Target: an HD/PDEase domain-containing protein from Eubacteriales.

Target sequence: MYPTQEKAEALLAEARQQYDLVSQTHGRWDDHCRTAARCARAIAARCPGLDPDKAYVLGLLHDIGRRWGDGHLRHVYYGWQYMMQLGYDDAARICLTHSFQIQRMDAYIGRRDIPPQALNELEQALKAAVYDDYDRLIQLCDSIAGTDGPVDMAARMEDVRRRYGSYPQDKWDRNFELKGYFEHWAGAGLYQIVGAPRPL

Starting nanobody, numbered sequentially along the chain: QVQLVESGGGLVQAGGTLKLSCAASGSISSLLSMAWYRQAPGKQRELVASIYNNGSTLYADSVKGRFTISKDNAENTLYLRMNSLKPEDTAVYYCKALELTDPGIIDYWGQGTQVTVSS

This is the structural model for those sequences.
């Protein structure tokens, strides 16, 4: 279950309004989500068996937990919970998994800023999750989505490494595996499909 | 506001069965998820099971196949049916509810109910 594009756009707009009431940074996470959505749709349109409209909606909603502010792991946990509440199970799984190219909690880059009990629940849910190609697609698109369009994947990962001090090697390698996986399926290079990368 | 009150704990022999209840005051349907957690002496509180508004459930590996979480919206009551109990299940069991509001996030906890499993 996932919402229509119209409903997803309304949810994103509402989340943006609430985010601006509580945020110190006013980051452009919604523009990032729109970039991820457009990239996901473009890739899915070239992959037989994937639904471009579903890919678009899942890309739009993957960071919806930022409705509640500038958190790190909080946006994963509360985005997952929020989509479950609305009955959008497919979107909920994407919120849960989009930062976990490696299906373990130590793959998360950032602060684990949720109560210990919530962290325990999230770990159990992550362990139990069964990834499909929409999880893989949004993970790839999240790794290349800038606020103004797609960006070079290695440059984005390097920027993350600079800001957080490290980037797990297995997660780094998995992002390139995902790129190759979808390029093979689509029959074209990633940046031929989604457009030339923009500066960071 | 939501208040949570657990009941149904007690002493039971290994292999036995217990059914825990958690009565909620207020609208249980306004909550995102409800869960059972447990805490053994000297250990951190850990998830036992969660149930979500869409009816899906999540179980810790240690209880999967033995415990069943359920919810009765008409009675505003969360349940945990515990079968094949082991001494390792001895703990205080807590009912928990999560509510996402604007702009706040609210966790509700019950007072806990003791479950003791003797060998």
């Amino acid at each position: 279950m996932y919402p229509t594009q119209e409903k997803a756009e309304a949810l994103l707009a509402e989340a943006r309004q609430q985010y601006d009431l509580v945020s110190q940074t006013h980051g452009r996470w919604d523009d990032h989500c729109r970039t991820a959505a457009r990239c996901a749709r473009a890739i899915a349109a070239r992959c037989p068996g994937l639904d471009p409209d579903k890919a678009y909606v899942l890309g739009l909603l993957h960071d919806i937990g930022r409705r509640w502010g500038d958190g790190h792991l909080r946006h994963v946990y509360y985005g997952w919970q929020y989509m479950m509440q609305l009955g959008y199970d497919d979107a909920a799984r994407i919120c849960l998994t989009h930062s976990f190219q490696i299906q373990r909690m130590d793959a998360y880059i950032g602060r684990r800023d949720i109560p210990p009990q919530a962290l325990n629940e999230l770990e159990q849910a992550l362990k139990a999750a069964v990834y499909d190609d929409y999880d893989r697609l949004i993970q790839l698109c999240d790794s290349i989505a800038g606020t103004d369009g797609p960006v070079d994947m290695a440059a984005r990962m390097e920027d993350v490494r600079r800001r957080y001090g490290s980037y797990p090697q297995d997660k780094w390698d998995r992002n390139f595996e995902l790129k190759g996986y979808f390029e093979h399926w689509a029959g074209a290079g990633l940046y031929q499909i989604v457009g030339a990368p923009r500066p960071l | 506001q939501v208040q949570l009150v657990e009941s149904g704990g007690g002493l039971v022999q290994a292999g036995g069965t217990l059914k825990l209840s958690c009565a909620a005051s207020g609208s249980i349907s306004s909550l995102l998820s409800m869960a059972w957690y447990r805490q053994a002496p000297g250990k951190q509180r850990e998830l036992v099971a969660s149930i979500y508004n869409n009816g899906s459930t999540l179980y810790a590996d240690s209880v999967k196949g033995r415990f069943t979480i359920s919810k009765d919206n008409a009675e505003n009551t969360l349940y945990l049916r515990m079968n094949s109990l082991k001494p390792e299940d001895t703990a205080v069991y807590y009912c928990k509810a999560l509510e996402l509001t604007d702009p706040g996030i609210i966790d509700y906890w019950g007072q806990g109910t003791q479950v003791t499993v003797s060998s």

Every structure and binding outcome here comes from computation, not measurement.

## Mutant 1: position 53

Binder asparagine 53, a CDR2 residue resting against target Gln85, changes to isoleucine. The result is a predicted gain, and this mutant becomes the baseline. Ile53 keeps the same partner. Elsewhere, CDR3 gains backbone hydrogen bonds to target Trp68 and Tyr78, while binder Ser33 and Ser50 lose their hydrogen bonds to the target. The local contact does not explain the gain, which may reflect a small shift in seating.

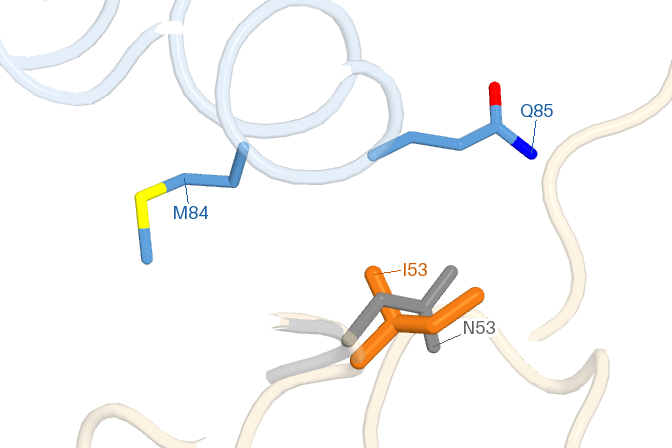
Asparagine 53 (gray) to isoleucine (orange), with target Met84 and Gln85 (blue). These views use one predicted model apiece and draw its polar contacts as dashes; some don't hold up in repeat predictions, and the text doesn't count them.

## Mutant 2: position 105

In CDR3, isoleucine 105 changes to methionine. The isoleucine lies against target Tyr77, Tyr78 and Gln81, and its backbone hydrogen-bonds to Tyr78. Computed binding goes down sharply, so the baseline stands. No reliable binding pose emerges. A long, flexible side chain may fit these tyrosines less well than a compact, branched one.

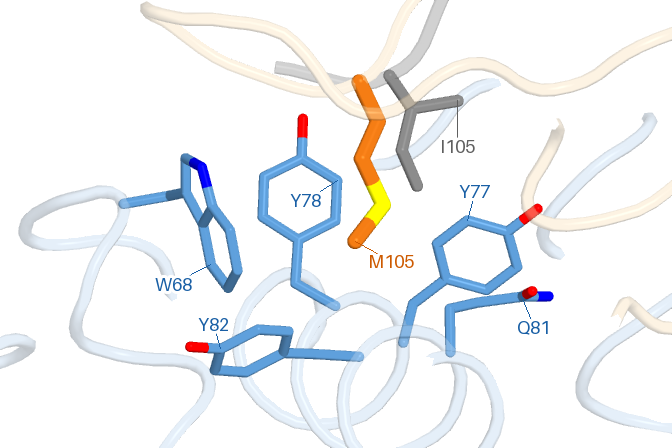
Isoleucine 105 to methionine, with target Trp68, Tyr77, Tyr78, Gln81 and Tyr82.

## Mutant 3: positions 56 and 103

This mutant combines serine 56 to threonine in CDR2 with proline 103 to glutamate in CDR3. The serine grazes target Met84, and the proline grazes target Trp68 and Arg74. The pair is predicted to strengthen binding and is carried forward. Thr56 has no stable partner, Glu103 only brushes Trp68, and binder Leu32 now reaches Met84. These contacts leave the gain unexplained.

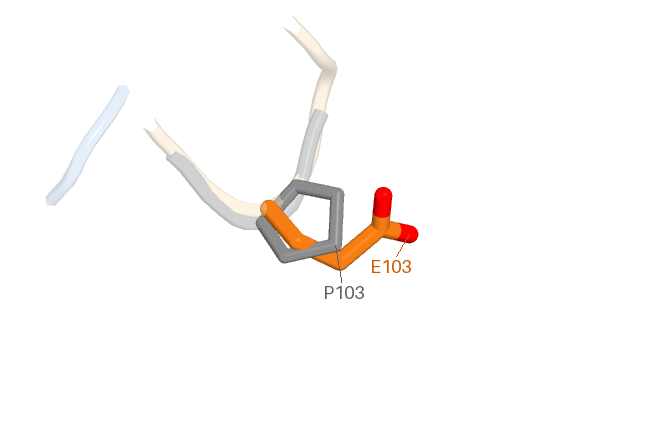
Proline 103 to glutamate, with no target residue near enough to draw.

## Mutant 4: positions 50 and 58

CDR2 takes two substitutions, serine 50 to glycine and leucine 58 to methionine. The serine lightly touches target Glu121, while the leucine covers Gln124 and Ala125 on a target helix. A large predicted loss follows, and neither is kept. The model cannot place this binder with confidence. Both substitutions add flexibility, which may loosen this part of the interface.

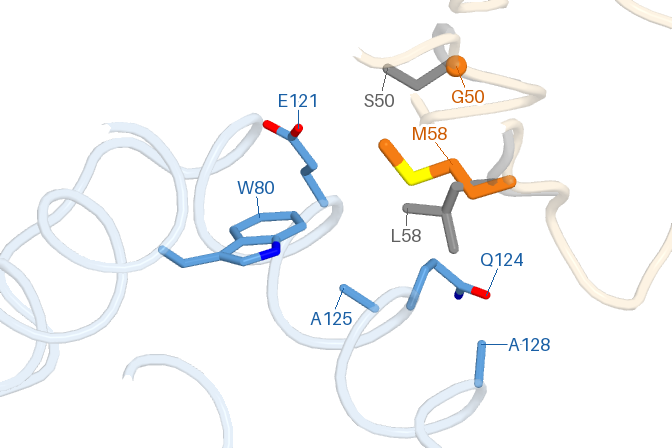
Serine 50 to glycine and leucine 58 to methionine, overlaid on the baseline pose, with target Trp80, Glu121, Gln124, Ala125 and Ala128.

## Mutant 5: positions 52 and 100

Tyrosine 52 changes to phenylalanine in CDR2, and leucine 100 to isoleucine in CDR3. The tyrosine contacts target Trp80 and Met84 and hydrogen-bonds to Glu121; the leucine sits among target Trp68, Tyr78, Tyr82 and Gln85. By the model, the mutant is far less likely to bind, and it is dropped. Its pose is uncertain. The missing hydroxyl, the shifted branch at 100, or both could be responsible.

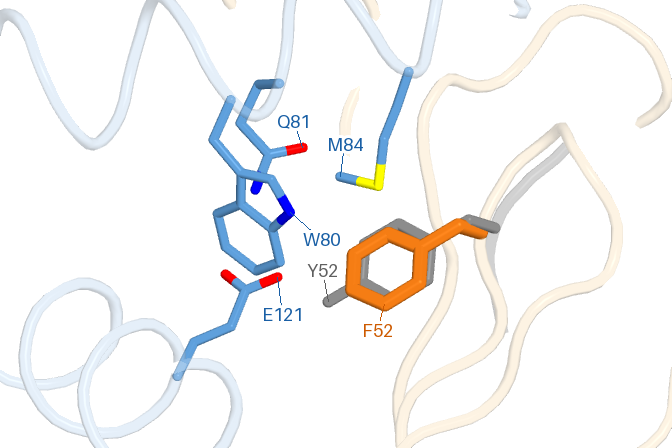
Tyrosine 52 to phenylalanine, overlaid on the baseline pose, with target Trp80, Gln81, Met84 and Glu121.

## Mutant 6: position 100

Binder leucine 100, which touches target Trp68, Tyr78, Tyr82 and Gln85, changes to phenylalanine. This is predicted to weaken binding greatly and is not retained. The ring keeps most of those neighbors but trades Tyr78 for target Gln81. Since both side chains are hydrophobic, the site probably selects for leucine's size and shape.

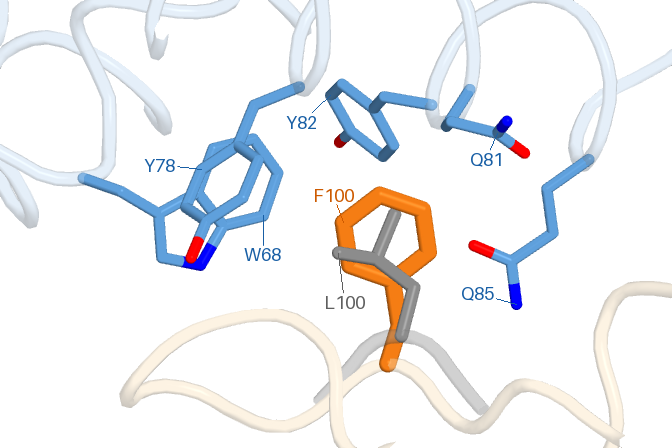
Leucine 100 to phenylalanine, with target Trp68, Tyr78, Gln81, Tyr82 and Gln85.

## Mutant 7: positions 52 and 53

The binder substitutions are tyrosine 52 to phenylalanine and isoleucine 53 to phenylalanine. The tyrosine spans target Trp80, Met84 and Glu121, while the isoleucine skims Met84 and Gln85. Computed binding falls steeply, leaving the baseline in place. No dependable pose is found. As in mutant 5, the hydroxyl that bonds to Glu121 is gone, a plausible shared cause, although bulk at 53 may also matter.

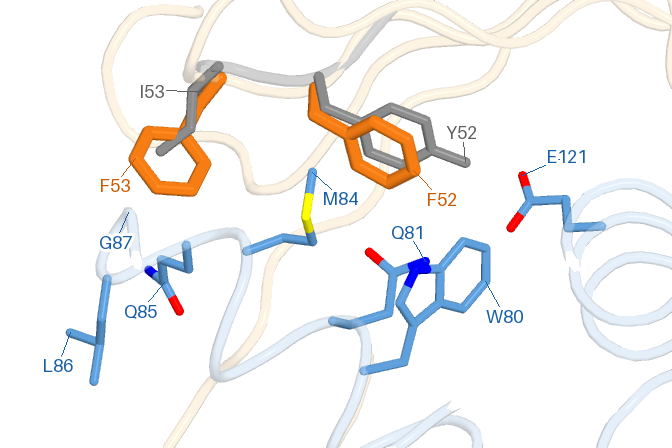
Tyrosine 52 and isoleucine 53 to phenylalanine, with target Trp80, Gln81, Met84, Gln85, Leu86, Gly87 and Glu121.

## Mutant 8: positions 58 and 107

Binder leucine 58 changes to threonine, and CDR3 aspartate 107 to tyrosine. The leucine rests on target Gln124 and Ala125; the aspartate hydrogen-bonds to target Gln117. The predicted loss is large, and both are discarded. Thr58 hydrogen-bonds to Gln124 but leaves Ala125, and Tyr107 bonds to target Tyr77. Binder Tyr37, Leu47 and Tyr52 lose their original hydrogen bonds, suggesting that the new polar contacts come with a poorer overall fit.

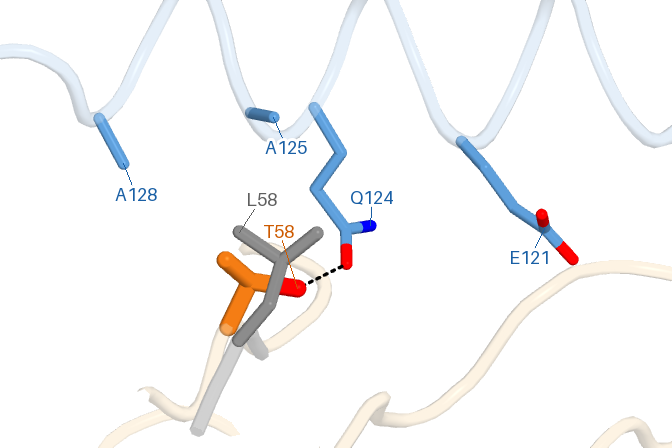
Leucine 58 to threonine, with target Glu121, Gln124, Ala125 and Ala128.

## Mutant 9: positions 100 and 105

In CDR3, leucine 100 changes to arginine and isoleucine 105 to leucine. Between them, the original residues contact target Trp68, Tyr77, Tyr78, Gln81, Tyr82 and Gln85. The model rates this mutant much less likely to bind, so it is set aside. Its placement is unresolved. Burying a charge among the aromatic rings may be costly, but the two effects cannot be separated.

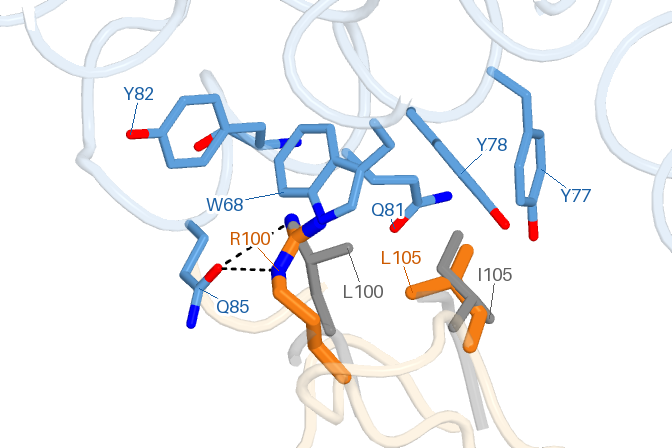
Leucine 100 to arginine and isoleucine 105 to leucine, with target Trp68, Tyr77, Tyr78, Gln81, Tyr82 and Gln85.

## Mutant 10: positions 101 and 104

Also in CDR3, threonine 101 changes to lysine and glycine 104 to methionine. The threonine backbone hydrogen-bonds to target Trp68, and the glycine brushes Trp68 and Tyr78. Computed binding drops markedly, and the baseline holds. Lys101 has no lasting contact, Met104 only grazes Trp68, and binder Ile105 loses its backbone bond to Tyr78. The larger residues probably reshape the loop.

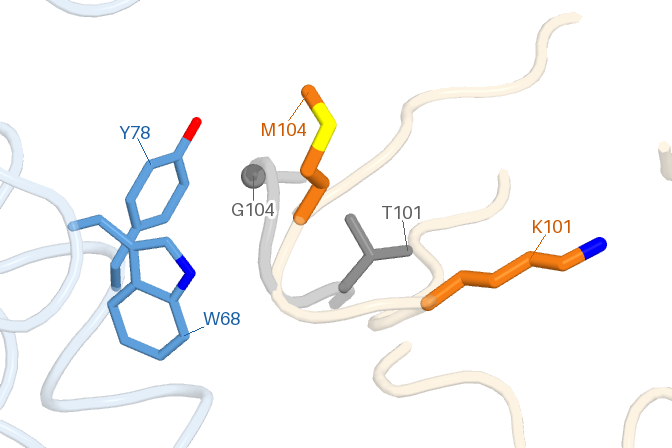
Threonine 101 to lysine and glycine 104 to methionine, with target Trp68 and Tyr78.

## Mutant 11: position 104

Binder glycine 104, in glancing contact with target Trp68 and Tyr78, changes to alanine. This brings a large predicted loss and is not adopted. Ala104 hardly meets Trp68, while binder Asp102 loses its backbone bond to that tryptophan and approaches the like-charged target Glu14. The loop may need glycine's small size or backbone freedom, which would also fit mutant 10.

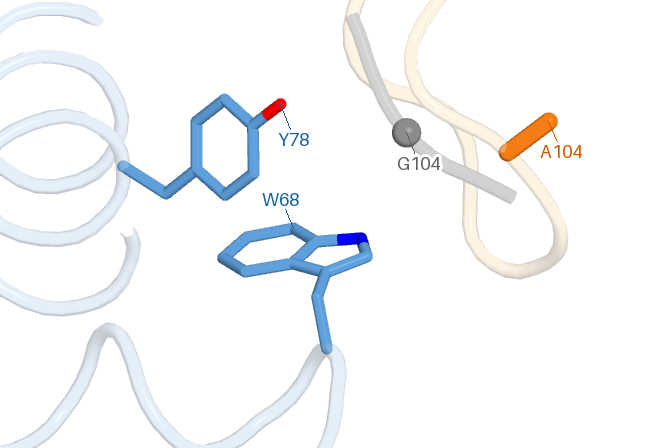
Glycine 104 to alanine, with target Trp68 and Tyr78.

## Mutant 12: positions 57 and 98

Threonine 57 changes to isoleucine in CDR2, and leucine 98 to lysine in CDR3. The threonine has no consistent target contact; the leucine only just reaches target Tyr77, Gln81 and Glu121. Computed binding goes up, and both enter the baseline. Ile57 remains without a partner, but Lys98 hydrogen-bonds to Tyr77 and Gln81 and forms a salt bridge with Glu121. Binder Lys96 loses its own bridge to that glutamate. A long, positive side chain appears to suit this polar patch, though the pair does not isolate it.

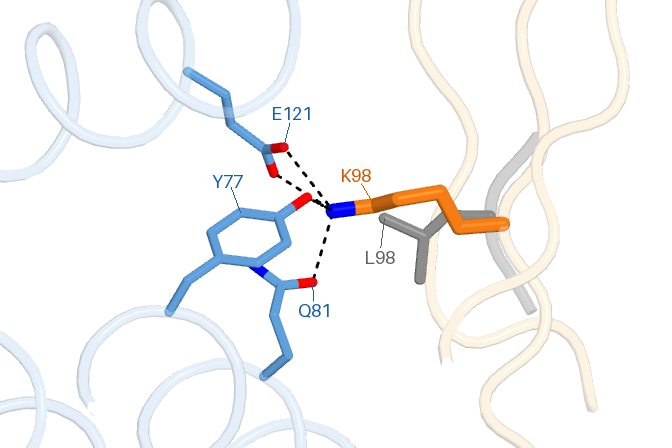
Leucine 98 to lysine, with target Tyr77, Gln81 and Glu121.

## Mutant 13: position 32

In CDR1, leucine 32, which lies against target Gln81 and Gln85, changes to asparagine. Predicted binding is about the same, and leucine stays. Asn32 hydrogen-bonds to Gln85 and the backbone of Gln81, so polar contacts seem to compensate for the lost packing.

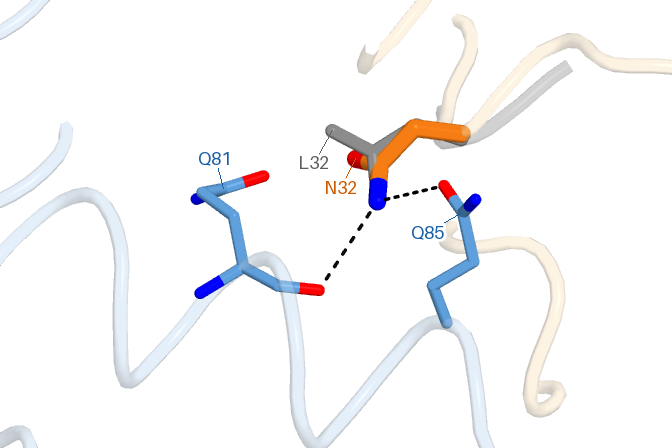
Leucine 32 to asparagine, with target Gln81 and Gln85.

## Mutant 14: positions 58 and 105

Binder leucine 58 changes to proline, and isoleucine 105 to leucine. The former touches target Gln124 and Ala125, the latter target Tyr77, Tyr78 and Gln81. Together they are predicted to weaken binding severely, and neither is kept. Leu105 preserves the isoleucine's contacts, whereas Pro58 disengages and binder Tyr37 loses its bond to the target Gln117 backbone. Proline, which can distort a strand, is the likelier cause, but is not tested alone.

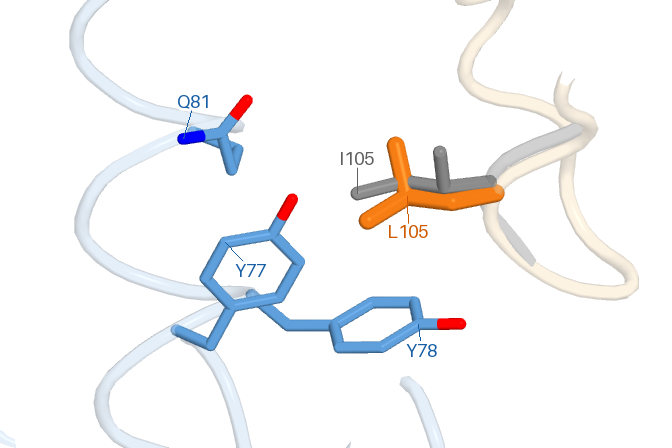
Isoleucine 105 to leucine, with target Tyr77, Tyr78 and Gln81.

## Mutant 15: position 98

Binder lysine 98, which links target Tyr77, Gln81 and Glu121, changes to valine. The outcome is a large predicted loss, so lysine remains. Short and nonpolar, Val98 makes no stable target contact. With Ile57 still present, this supports lysine as the source of the gain in mutant 12.

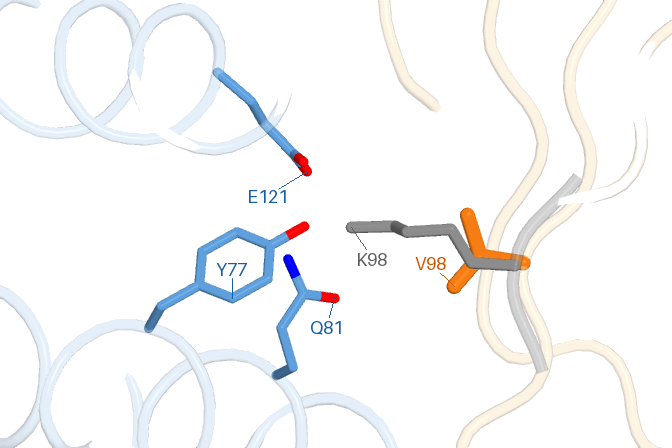
Lysine 98 to valine, with target Tyr77, Gln81 and Glu121.

## Mutant 16: position 102

In CDR3, aspartate 102 changes to glutamate. The aspartate forms a salt bridge with target Arg67 and a backbone hydrogen bond to target Trp68. Computed binding is essentially unchanged, and the baseline is retained. Glu102 makes both interactions, suggesting that either length of acidic side chain fits.

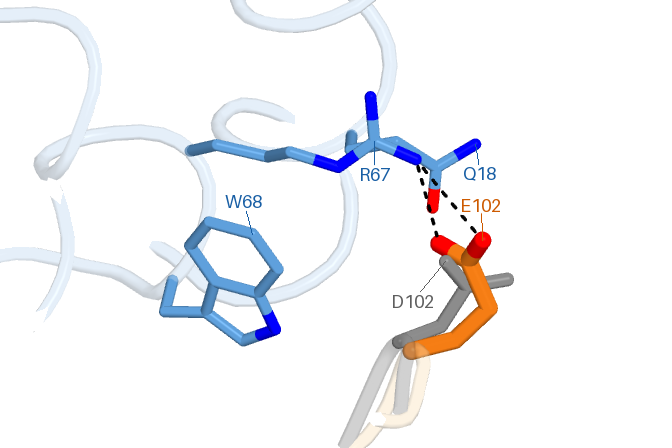
Aspartate 102 to glutamate, with target Gln18, Arg67 and Trp68.

## Mutant 17: position 52

Binder tyrosine 52, which leans on target Trp80 and Met84 and hydrogen-bonds to Glu121, changes to asparagine. Binding becomes far less likely by the model, and tyrosine stays. Asn52 retains only Met84. Taken with the phenylalanine mutants, this suggests that the site favors both a ring for packing and a hydroxyl that reaches the glutamate.

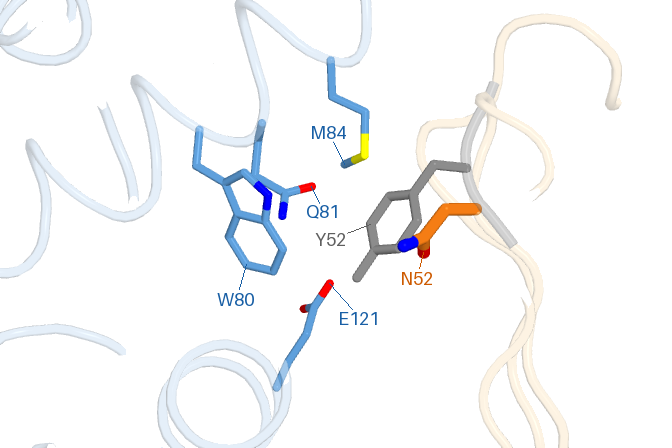
Tyrosine 52 to asparagine, with target Trp80, Gln81, Met84 and Glu121.

## Final design and target preferences

The best design is mutant 12, with a confidently modelled interface and a large predicted gain over the start. It carries asparagine 53 to isoleucine, serine 56 to threonine, threonine 57 to isoleucine, leucine 98 to lysine and proline 103 to glutamate.

Final sequence: QVQLVESGGGLVQAGGTLKLSCAASGSISSLLSMAWYRQAPGKQRELVASIYINGTILYADSVKGRFTISKDNAENTLYLRMNSLKPEDTAVYYCKAKELTDEGIIDYWGQGTQVTVSS

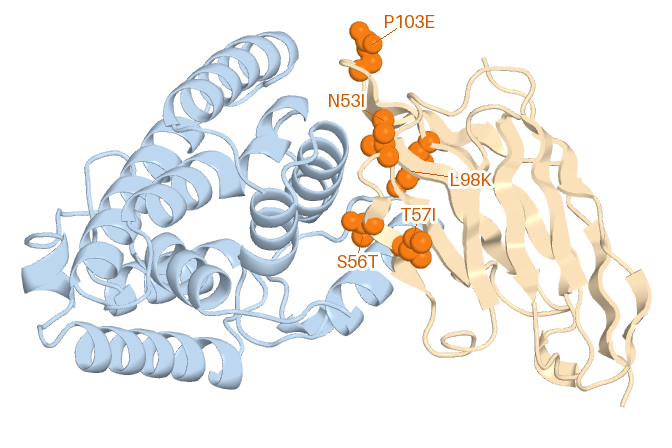
The final complex, with the target pale blue, the binder pale orange and the substituted side chains as orange spheres.

In CDR3, the predictions favor branched aliphatic residues, Leu100 and Ile105, against the target's aromatic surface of Trp68, Tyr77, Tyr78 and Tyr82. They also favor lysine at 98, facing target Tyr77, Gln81 and Glu121, and glycine at 104. Either acidic residue at 102 pairs with target Arg67.

In CDR2, they favor Tyr52, joining target Trp80 and Met84 to Glu121, and probably Leu58 against target Gln124 and Ala125, although 58 changes only in paired substitutions. Framework residues Tyr37, Leu47 and Trp109 contact the target helix from Gln117 to Gln124 but are untested. Binder position 32 accepts leucine or asparagine.

The predictions argue against adding a side chain at 104, placing a short nonpolar residue at 98, or removing the ring or hydroxyl at 52. Even hydrophobic replacements, such as phenylalanine at 100 or methionine at 105, are disfavored, so shape appears to matter as much as chemical class.